The surface that the binder covers lies on an SseB N-terminal domain-containing protein from an unclassified Nocardioides. It spans strands with exposed nonpolar side chains, loops bearing acidic residues, and parts of nearby helices. The binder is an antibody Fv. All structures and binding outcomes described here come from computation, and none has been measured.

Target sequence: MNDQQSTRQSPAPPVVYLPVQTDADGQVTDVKMLKLGDGRVALLAYTALDRLIDAWGDHQSWLLFETRKVDDIRQVKHFDVKLLDVDVPAELRPGPPQDVKA

Starting binder: VH: QVQLVQSGAEVVKPGASVKVSCKASGYSSNIKVIHWVRQAPGQGLEWIGSINSAILYENYAQKFQGRATLTVDTSISTAYMELSRLRSDDTAVYYCTRFYSDGGTYMEVWGKGTTVTVSS VL: DIVMTQTPLSLSVTPGQPASISCKSSQSPVLPNQKSFYSWYLQKPGQSPQSLIYKISNRFSGVPDRFSGSGSGTDFTLKISRVEAEDVGVYYCGQRFQQTLTFGSGTKVEIK

The predicted pose of the binder on its target:
Amino acid sequence: MNDQQSTRQSPAPPVVYLPVQTDADGQVTDVKMLKLGDGRVALLAYTALDRLIDAWGDHQSWLLFETRKVDDIRQVKHFDVKLLDVDVPAELRPGPPQDVKA
Amino acid sequence: QVQLVQSGAEVVKPGASVKVSCKASGYSSNIKVIHWVRQAPGQGLEWIGSINSAILYENYAQKFQGRATLTVDTSISTAYMELSRLRSDDTAVYYCTRFYSDGGTYMEVWGKGTTVTVSS
Amino acid sequence: DIVMTQTPLSLSVTPGQPASISCKSSQSPVLPNQKSFYSWYLQKPGQSPQSLIYKISNRFSGVPDRFSGSGSGTDFTLKISRVEAEDVGVYYCGQRFQQTLTFGSGTKVEIK
Repeated sequence: MNDQQSTRQSPAPPVVYLPVQTDADGQVTDVKMLKLGDGRVALLAYTALDRLIDAWGDHQSWLLFETRKVDDIRQVKHFDVKLLDVDVPAELRPGPPQDVKA
Repeated sequence: QVQLVQSGAEVVKPGASVKVSCKASGYSSNIKVIHWVRQAPGQGLEWIGSINSAILYENYAQKFQGRATLTVDTSISTAYMELSRLRSDDTAVYYCTRFYSDGGTYMEVWGKGTTVTVSS
Repeated sequence: DIVMTQTPLSLSVTPGQPASISCKSSQSPVLPNQKSFYSWYLQKPGQSPQSLIYKISNRFSGVPDRFSGSGSGTDFTLKISRVEAEDVGVYYCGQRFQQTLTFGSGTKVEIK
């Protein structure tokens, strides 16, 4: 019996969009995570750029990752689960860029 | 101030691989983003790829995709560039470079280069 | 692929006179929250490249104020207000986008 057909959705796309943290000069320093209500840390991934923008707004930075490499991020940053195409609370969405202070 | 110390010159045969190292030392030796750039004799600068160790993100110029491999060992603050299936036109000086902020001031440092000669 | 075109390919300058190097990018991709930023480098004879300018117009620490960068869109310029003997070398523009770096072909600057 092959159980894969009864429980699987479409295969994950070969690439996903990850929301990232940048410093003031646009260098990527981290990937965005979400702490869930049960205390778990989720890595958020998106199957299309417009879905990322719908969830995070127009000011969220992102990178395109190969899907097969996303789990490797655990080598440098902890997360418990991966969530695909989920919305985020408005409070977490970055606002418009600000001028750099001296 | 960060310094990038590269491994010594290599002479290799066509079809072989070479692995060049780039060790960060000094203040704030934490490696984050390292770019690899080469320069063939009498030619300009050619970007090979980059690795961001904070998120393990690699990016390669199309010309080097499948031949170049970038890695980092954060425990010894060392980045590596491996180039496989070498040809004579891979003879070049290979540089590593790091762009970073120190106290709000942006810095960019270059290694002194590693000469790789591909010779039969 | 982004292509950076520098002009002129070489420049012979009388000491104390100004010099200007132009760089044109084949594209400046604009994706949501993704844009290029542009840089300038100098490679003196027999040396590693050194970084001069980042984000179009910002000098790195230790770069003399006779070097200035400007530009918008796909057109960028490096100016040297008074060329000195130590400024001899090959100048490269660079474009960074999504963790990539593309170099121009280079401009050789000599003293005549």

Numbering is sequential along each chain. Binder residues are marked heavy or light, and unmarked residues belong to the target. Each mutant is built on and compared with the incumbent, the best design so far, which is initially the starting binder.

The first mutant is heavy I55A + heavy Y106I + light P32H. Heavy Ile55, in CDR-H2, rests on Asp30, Val31 and Phe65; heavy Tyr106, in CDR-H3, hydrogen-bonds to Asp23 and lies against Asp25; light Pro32, in CDR-L1, meets Leu49, Ile53 and Trp62. Against the incumbent, this is probably an equally good binder. Both new heavy residues only graze the target, while light His32 keeps Leu49 and Trp62. New backbone hydrogen bonds elsewhere may compensate, but the incumbent stays.

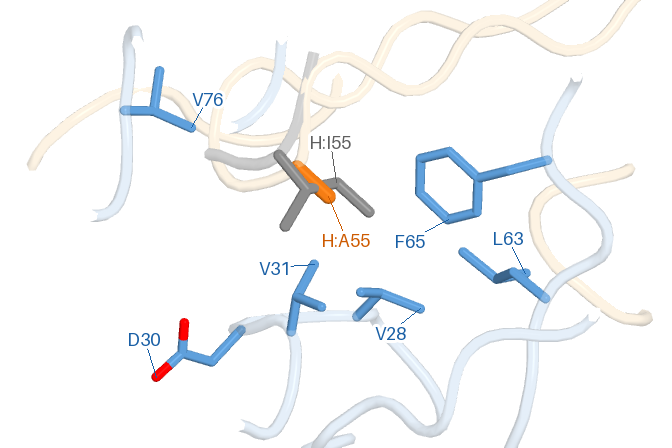
Heavy I55A near Asp30, Val31 and Phe65, with the old side chain gray, the new one orange and target residues blue. Only one of the repeated predictions is pictured each time, with dashes for its possible hydrogen bonds; the text counts only contacts that most of the models share.

In light L31Y + R96N, light Leu31 starts against Trp62, and light Arg96, in CDR-L3, has no steady partner. The predicted outcome is essentially unchanged affinity. The tyrosine reaches Leu49 as well as Trp62, but light Pro32 loses its contacts with both, which may cancel the benefit.

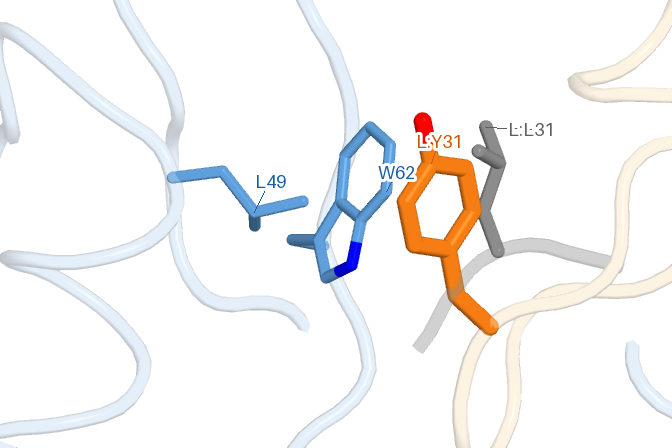
Light L31Y beside Leu49 and Trp62.

Heavy Y57F + light Q34G alters heavy Tyr57, which covers Leu63 and Phe65 and hydrogen-bonds to the Leu64 backbone, and light Gln34, which packs and hydrogen-bonds with Trp62. Modeling suggests that the binder retains its affinity. The glycine loses contact and the phenylalanine keeps only the packing, so the tyrosine hydroxyl appears dispensable. Neither swap is kept.

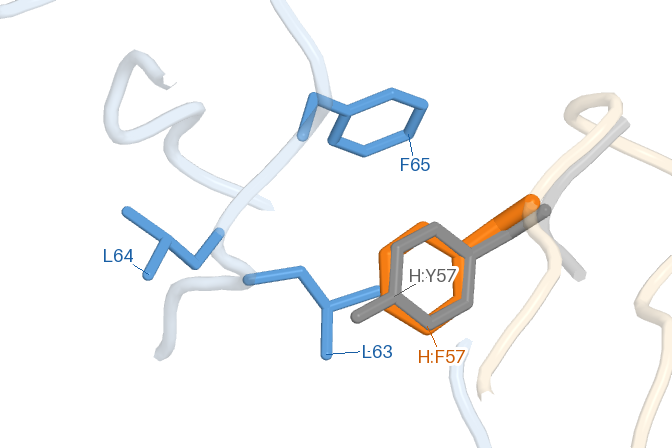
Heavy Y57F with Leu63, Leu64 and Phe65.

Heavy I55R + heavy Y57F + light Y54D changes both CDR-H2 residues that rest on Phe65, along with a framework tyrosine that brushes Asp25. The mutant is expected to fall far short of the incumbent in binding. The phenylalanine still packs, but neither new charged residue finds a partner. Arginine probably suits the nonpolar patch poorly, and aspartate may be repelled by Asp25.

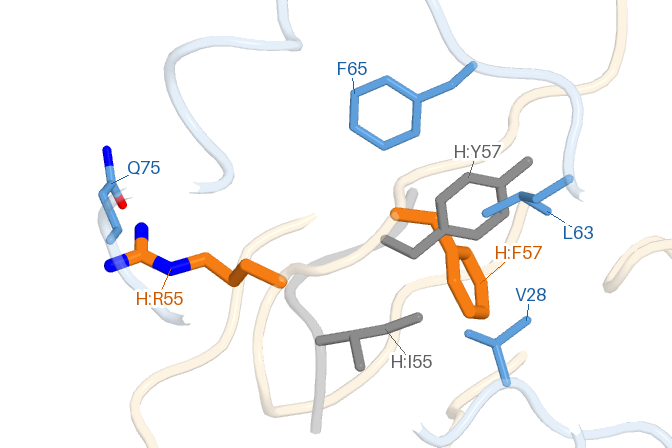
Heavy I55R + Y57F near Val28, Leu63, Phe65 and Gln75, with the old binder laid onto the new pose.

Heavy I55P + Y57T replaces the same pair, which together cover Val31, Leu63 and Phe65. The computed effect on binding is strongly detrimental. No reliable bound arrangement emerges, so contacts cannot explain it, though proline may distort the loop and threonine offers less surface than a ring.

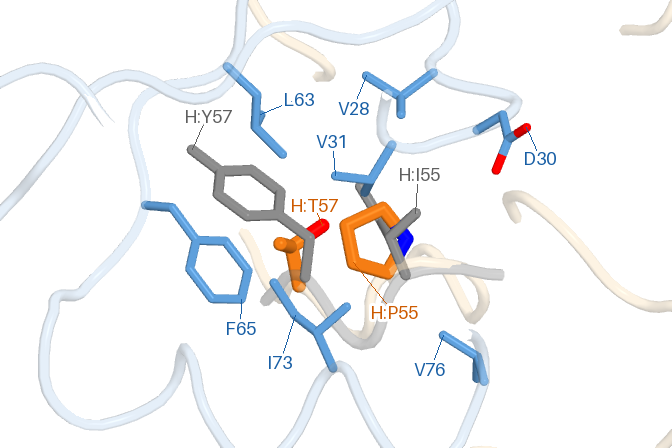
Heavy I55P + Y57T with Val31, Leu63 and Phe65.

Light Q98M + Q99W replaces two CDR-L3 glutamines, the first skimming Trp62 and the second Gln27, Val28 and Leu63. Relative to the incumbent, this is probably the weaker binder. Both new side chains pack more fully on those same residues, so the contacts leave the decline unexplained.

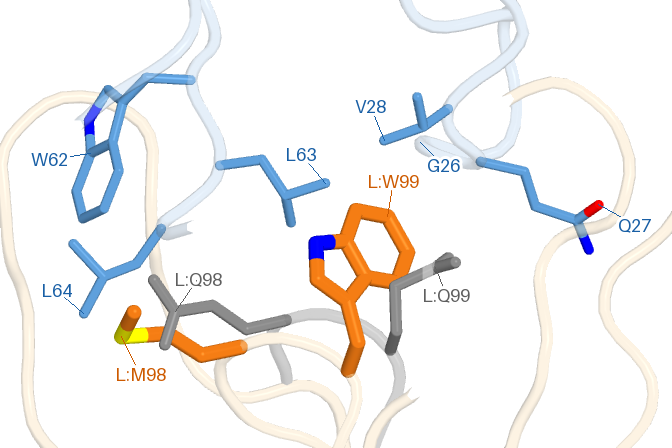
Light Q98M + Q99W among Gln27, Val28, Trp62 and Leu63.

Heavy Y57W + light K55F enlarges the ring over Leu63 and Phe65 and replaces a CDR-L2 lysine that forms a salt bridge with Asp25. The prediction is a loss of affinity. Tryptophan reproduces the tyrosine's contacts, but the salt bridge disappears and light Pro32 loses its hold on Leu49, Ile53 and Trp62. Either loss could be responsible.

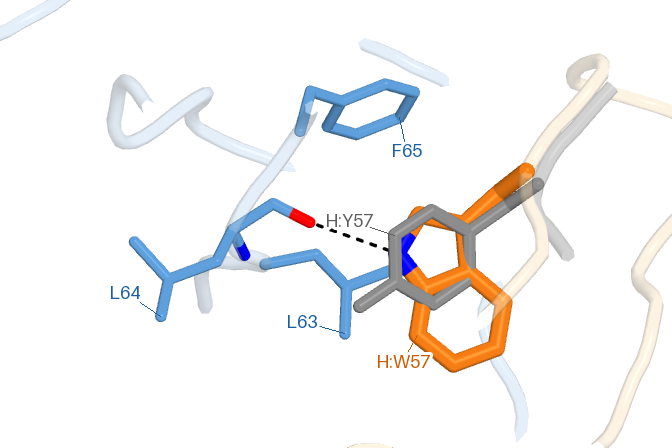
Heavy Y57W with Leu63, Leu64 and Phe65.

Heavy I55K + E58Q replaces the isoleucine on Val31 and Phe65 and the glutamate that pairs with Lys69. In the model, the binder loses much of its affinity. No dependable placement is found, but a likely difficulty is that the swaps put a charge on nonpolar surface while removing the partner of Lys69.

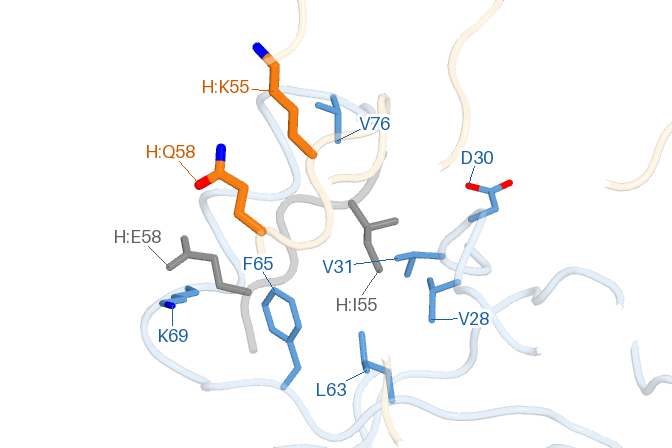
Heavy I55K + E58Q near Val31, Phe65 and Lys69.

In heavy A54N + light L31Y, the original alanine lies loosely by Thr29 and Val76, and the leucine rests on Trp62. This mutant is expected to surpass the incumbent in binding, and it takes its place. The asparagine remains peripheral, while the tyrosine settles on Ile53 and Asp58. Light Pro32 moves onto Asp58 and His59, and light Asn33 forms a backbone-to-backbone hydrogen bond with Asp58. This reseating of CDR-L1 may help, although L31Y gave no predicted gain alongside R96N and cannot take sole credit.

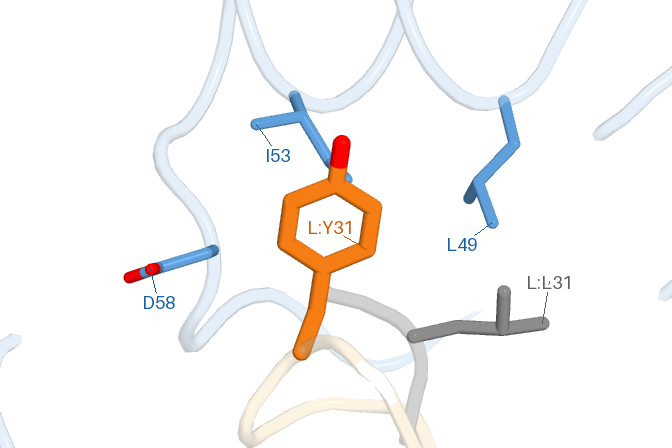
Light L31Y with Leu49, Ile53 and Asp58, the old binder laid onto the new pose.

Heavy N54L + heavy Y57F + light N58E changes that peripheral asparagine, the tyrosine over Leu63, Leu64 and Phe65, and a CDR-L2 residue without steady contact. The predicted effect on binding is favorable, and all three swaps enter the incumbent. Leucine packs against Thr29, phenylalanine retains Leu63 and Phe65, and glutamate stays clear of the target. Light Tyr31 also gains a hydrogen bond to Asp50. Better nonpolar coverage of Thr29 is a plausible contributor.

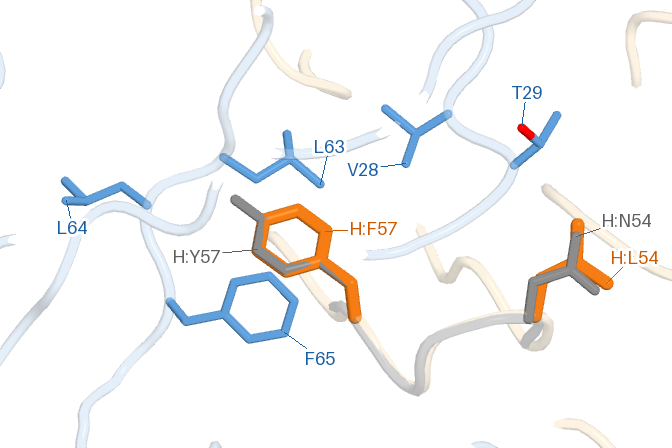
Heavy N54L + Y57F beside Val28, Thr29, Leu63 and Phe65.

Heavy V33N + Y106R replaces a CDR-H1 valine with no lasting contact and the tyrosine against Asp25. Compared with the incumbent, the mutant is probably the stronger binder, and both swaps are carried forward. The asparagine just reaches Gln27. The arginine keeps the packing and adds a salt bridge to Asp25, which heavy Phe99 now also touches. A positive charge plausibly suits this acidic loop, although light Lys55 gives up its own bridge there.

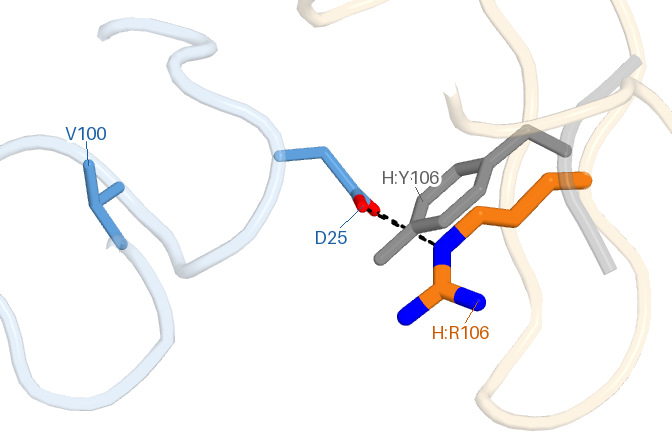
Heavy Y106R with Asp25 and Val100.

Heavy S53T + heavy L54N + light R96N alters a serine grazing Val76, the leucine on Thr29 and an arginine without a steady partner. A loss of affinity is predicted. Heavy Asn54 still meets Thr29 and hydrogen-bonds to the Val28 backbone, while the other two positions change little. The cost may lie in CDR-L1, where light Asn33 releases Trp62 and light Gln34 releases Leu49.

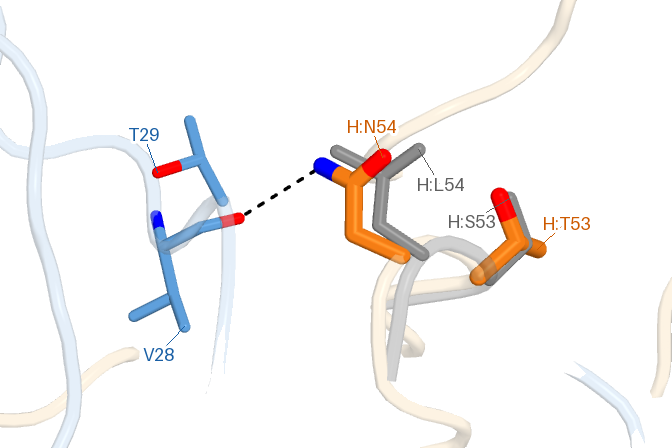
Heavy S53T + L54N near Val28 and Thr29.

Heavy L54N + L56N replaces two leucines, one on Thr29 and the other on the helical Gln75 and Val76. Modeling suggests that the binder loses affinity. Heavy Asn54 makes only glancing contact, and heavy Asn56 hydrogen-bonds to Gln75 and the Asp72 backbone. Such bonds compete with water and may not repay the lost packing.

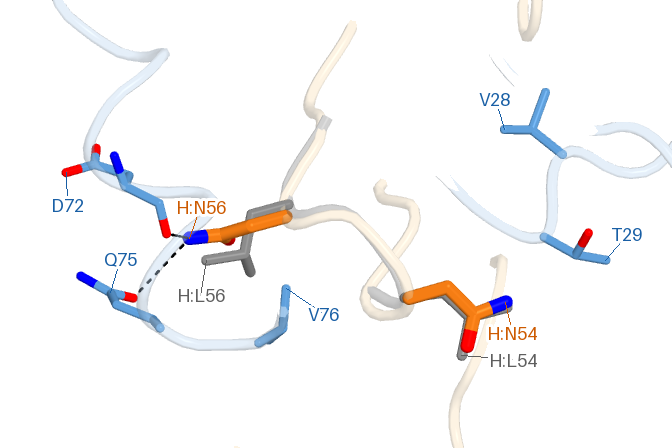
Heavy L54N + L56N with Thr29, Asp72, Gln75 and Val76.

Heavy L54N + E108R changes the leucine on Thr29 together with a CDR-H3 glutamate that has no steady contact. The mutant is expected to bind less well than the incumbent. The asparagine trades Thr29 packing for a hydrogen bond to the Val28 backbone, and the arginine finds no partner. This again suggests a preference for leucine, though the charge reversal could act indirectly and light Asn33 also loses contacts.

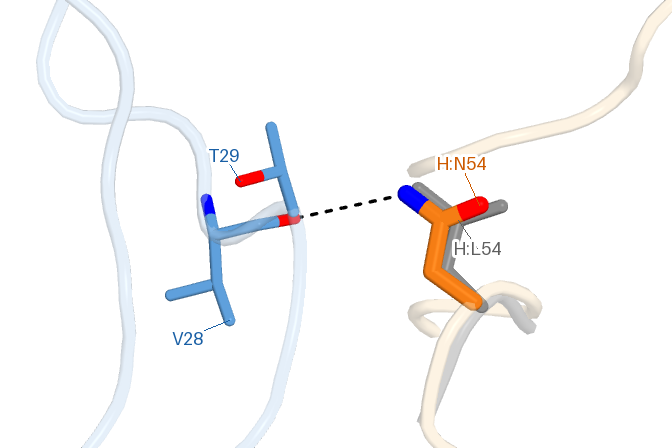
Heavy L54N beside Val28 and Thr29.

Heavy L54N + light Q34G + light R96N replaces the same leucine, a glutamine now resting on Leu49, and the unpartnered arginine. The modeled effect on binding is severely detrimental. Heavy Asn54 contacts Val28 and Thr29, but the glycine touches nothing, the binder shifts, and light Tyr31 leaves Ile53 and Asp58. Q34G was tolerated earlier, so any harm from it probably depends on the accompanying swaps or the reseated loop.

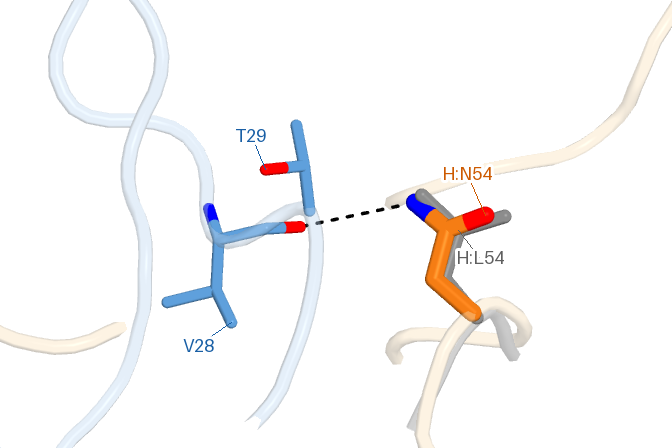
Heavy L54N with Val28 and Thr29.

Heavy F57G + heavy F99Y + light Y54D changes three rings: the first covers Leu63 and Phe65, the second Asp25 and Gln27, and the third now packs and hydrogen-bonds with Asp25. Against the incumbent, this is probably a much weaker binder. Heavy Tyr99 preserves its contacts, but the glycine scarcely reaches Phe65, heavy Ile55 loses Phe65 too, and the aspartate makes no contact. Uncovering the nonpolar strand and placing an acid near Asp25 probably both hurt.

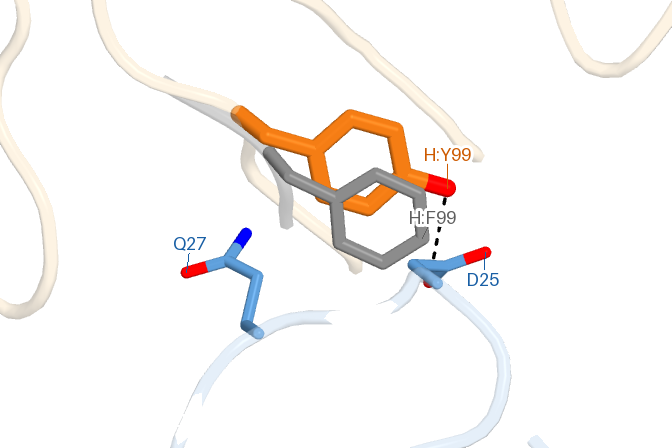
Heavy F99Y with Asp25 and Gln27.

Heavy S53R + F57N replaces the serine near Val76 and the ring on Leu63 and Phe65. The predicted outcome is reduced affinity. The arginine still only brushes Val76. The asparagine keeps Phe65 and hydrogen-bonds to the Leu64 backbone but loses Leu63, suggesting that the bond is a poor substitute for an aromatic face.

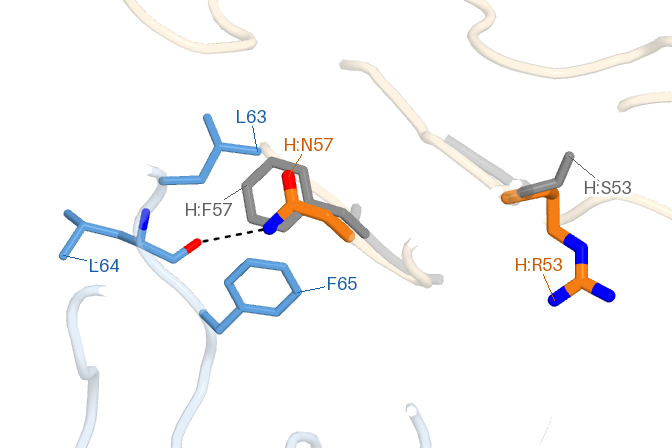
Heavy S53R + F57N near Leu63, Leu64 and Phe65.

The best design overall is therefore the incumbent established by heavy V33N + Y106R. Relative to the start, it carries heavy V33N + A54L + Y57F + Y106R and light L31Y + N58E. It is predicted to bind far better, with a confidently modeled interface.

Final binder: VH: QVQLVQSGAEVVKPGASVKVSCKASGYSSNIKNIHWVRQAPGQGLEWIGSINSLILFENYAQKFQGRATLTVDTSISTAYMELSRLRSDDTAVYYCTRFYSDGGTRMEVWGKGTTVTVSS VL: DIVMTQTPLSLSVTPGQPASISCKSSQSPVYPNQKSFYSWYLQKPGQSPQSLIYKISERFSGVPDRFSGSGSGTDFTLKISRVEAEDVGVYYCGQRFQQTLTFGSGTKVEIK

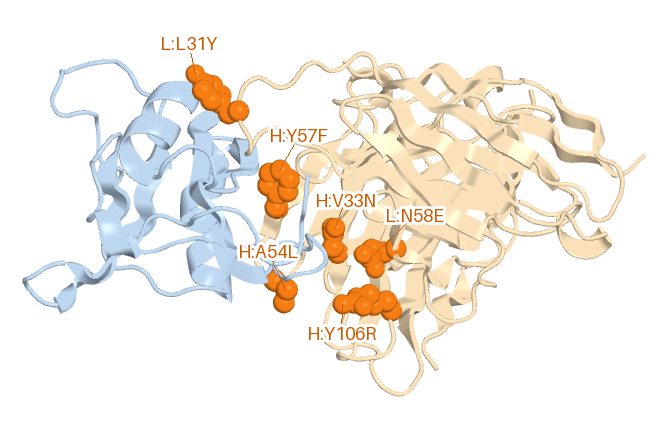
The final complex, with the target pale blue, the binder pale orange and side chains that differ from the start shown as orange spheres.

Because swaps were always combined, preferences at single positions remain inferences. The predictions favor a largely nonpolar CDR-H2, with heavy Leu54 on Thr29, heavy Ile55 on Val31 and Phe65, heavy Leu56 on Gln75 and Val76, and an aromatic ring at heavy 57 over Leu63 and Phe65. Heavy Glu58 borders this patch and pairs with Lys69. Around Asp25, they favor positive and aromatic side chains: heavy Arg106, heavy Phe99, light Tyr54 and light Lys55, which also reaches Asp99. In CDR-L1, they favor light Tyr31 against Asp50, Ile53 and Asp58, with light Asn33 hydrogen-bonding along the backbone between Asp58 and Trp62.

The predictions argue against a positive charge or proline at heavy 55, where alanine is tolerated, against small or polar residues at heavy 57, and against an acid at light 54. They also discourage exchanging the CDR-H2 leucines for asparagines or adding nonpolar bulk at light 98 and 99, even when such swaps create new contacts.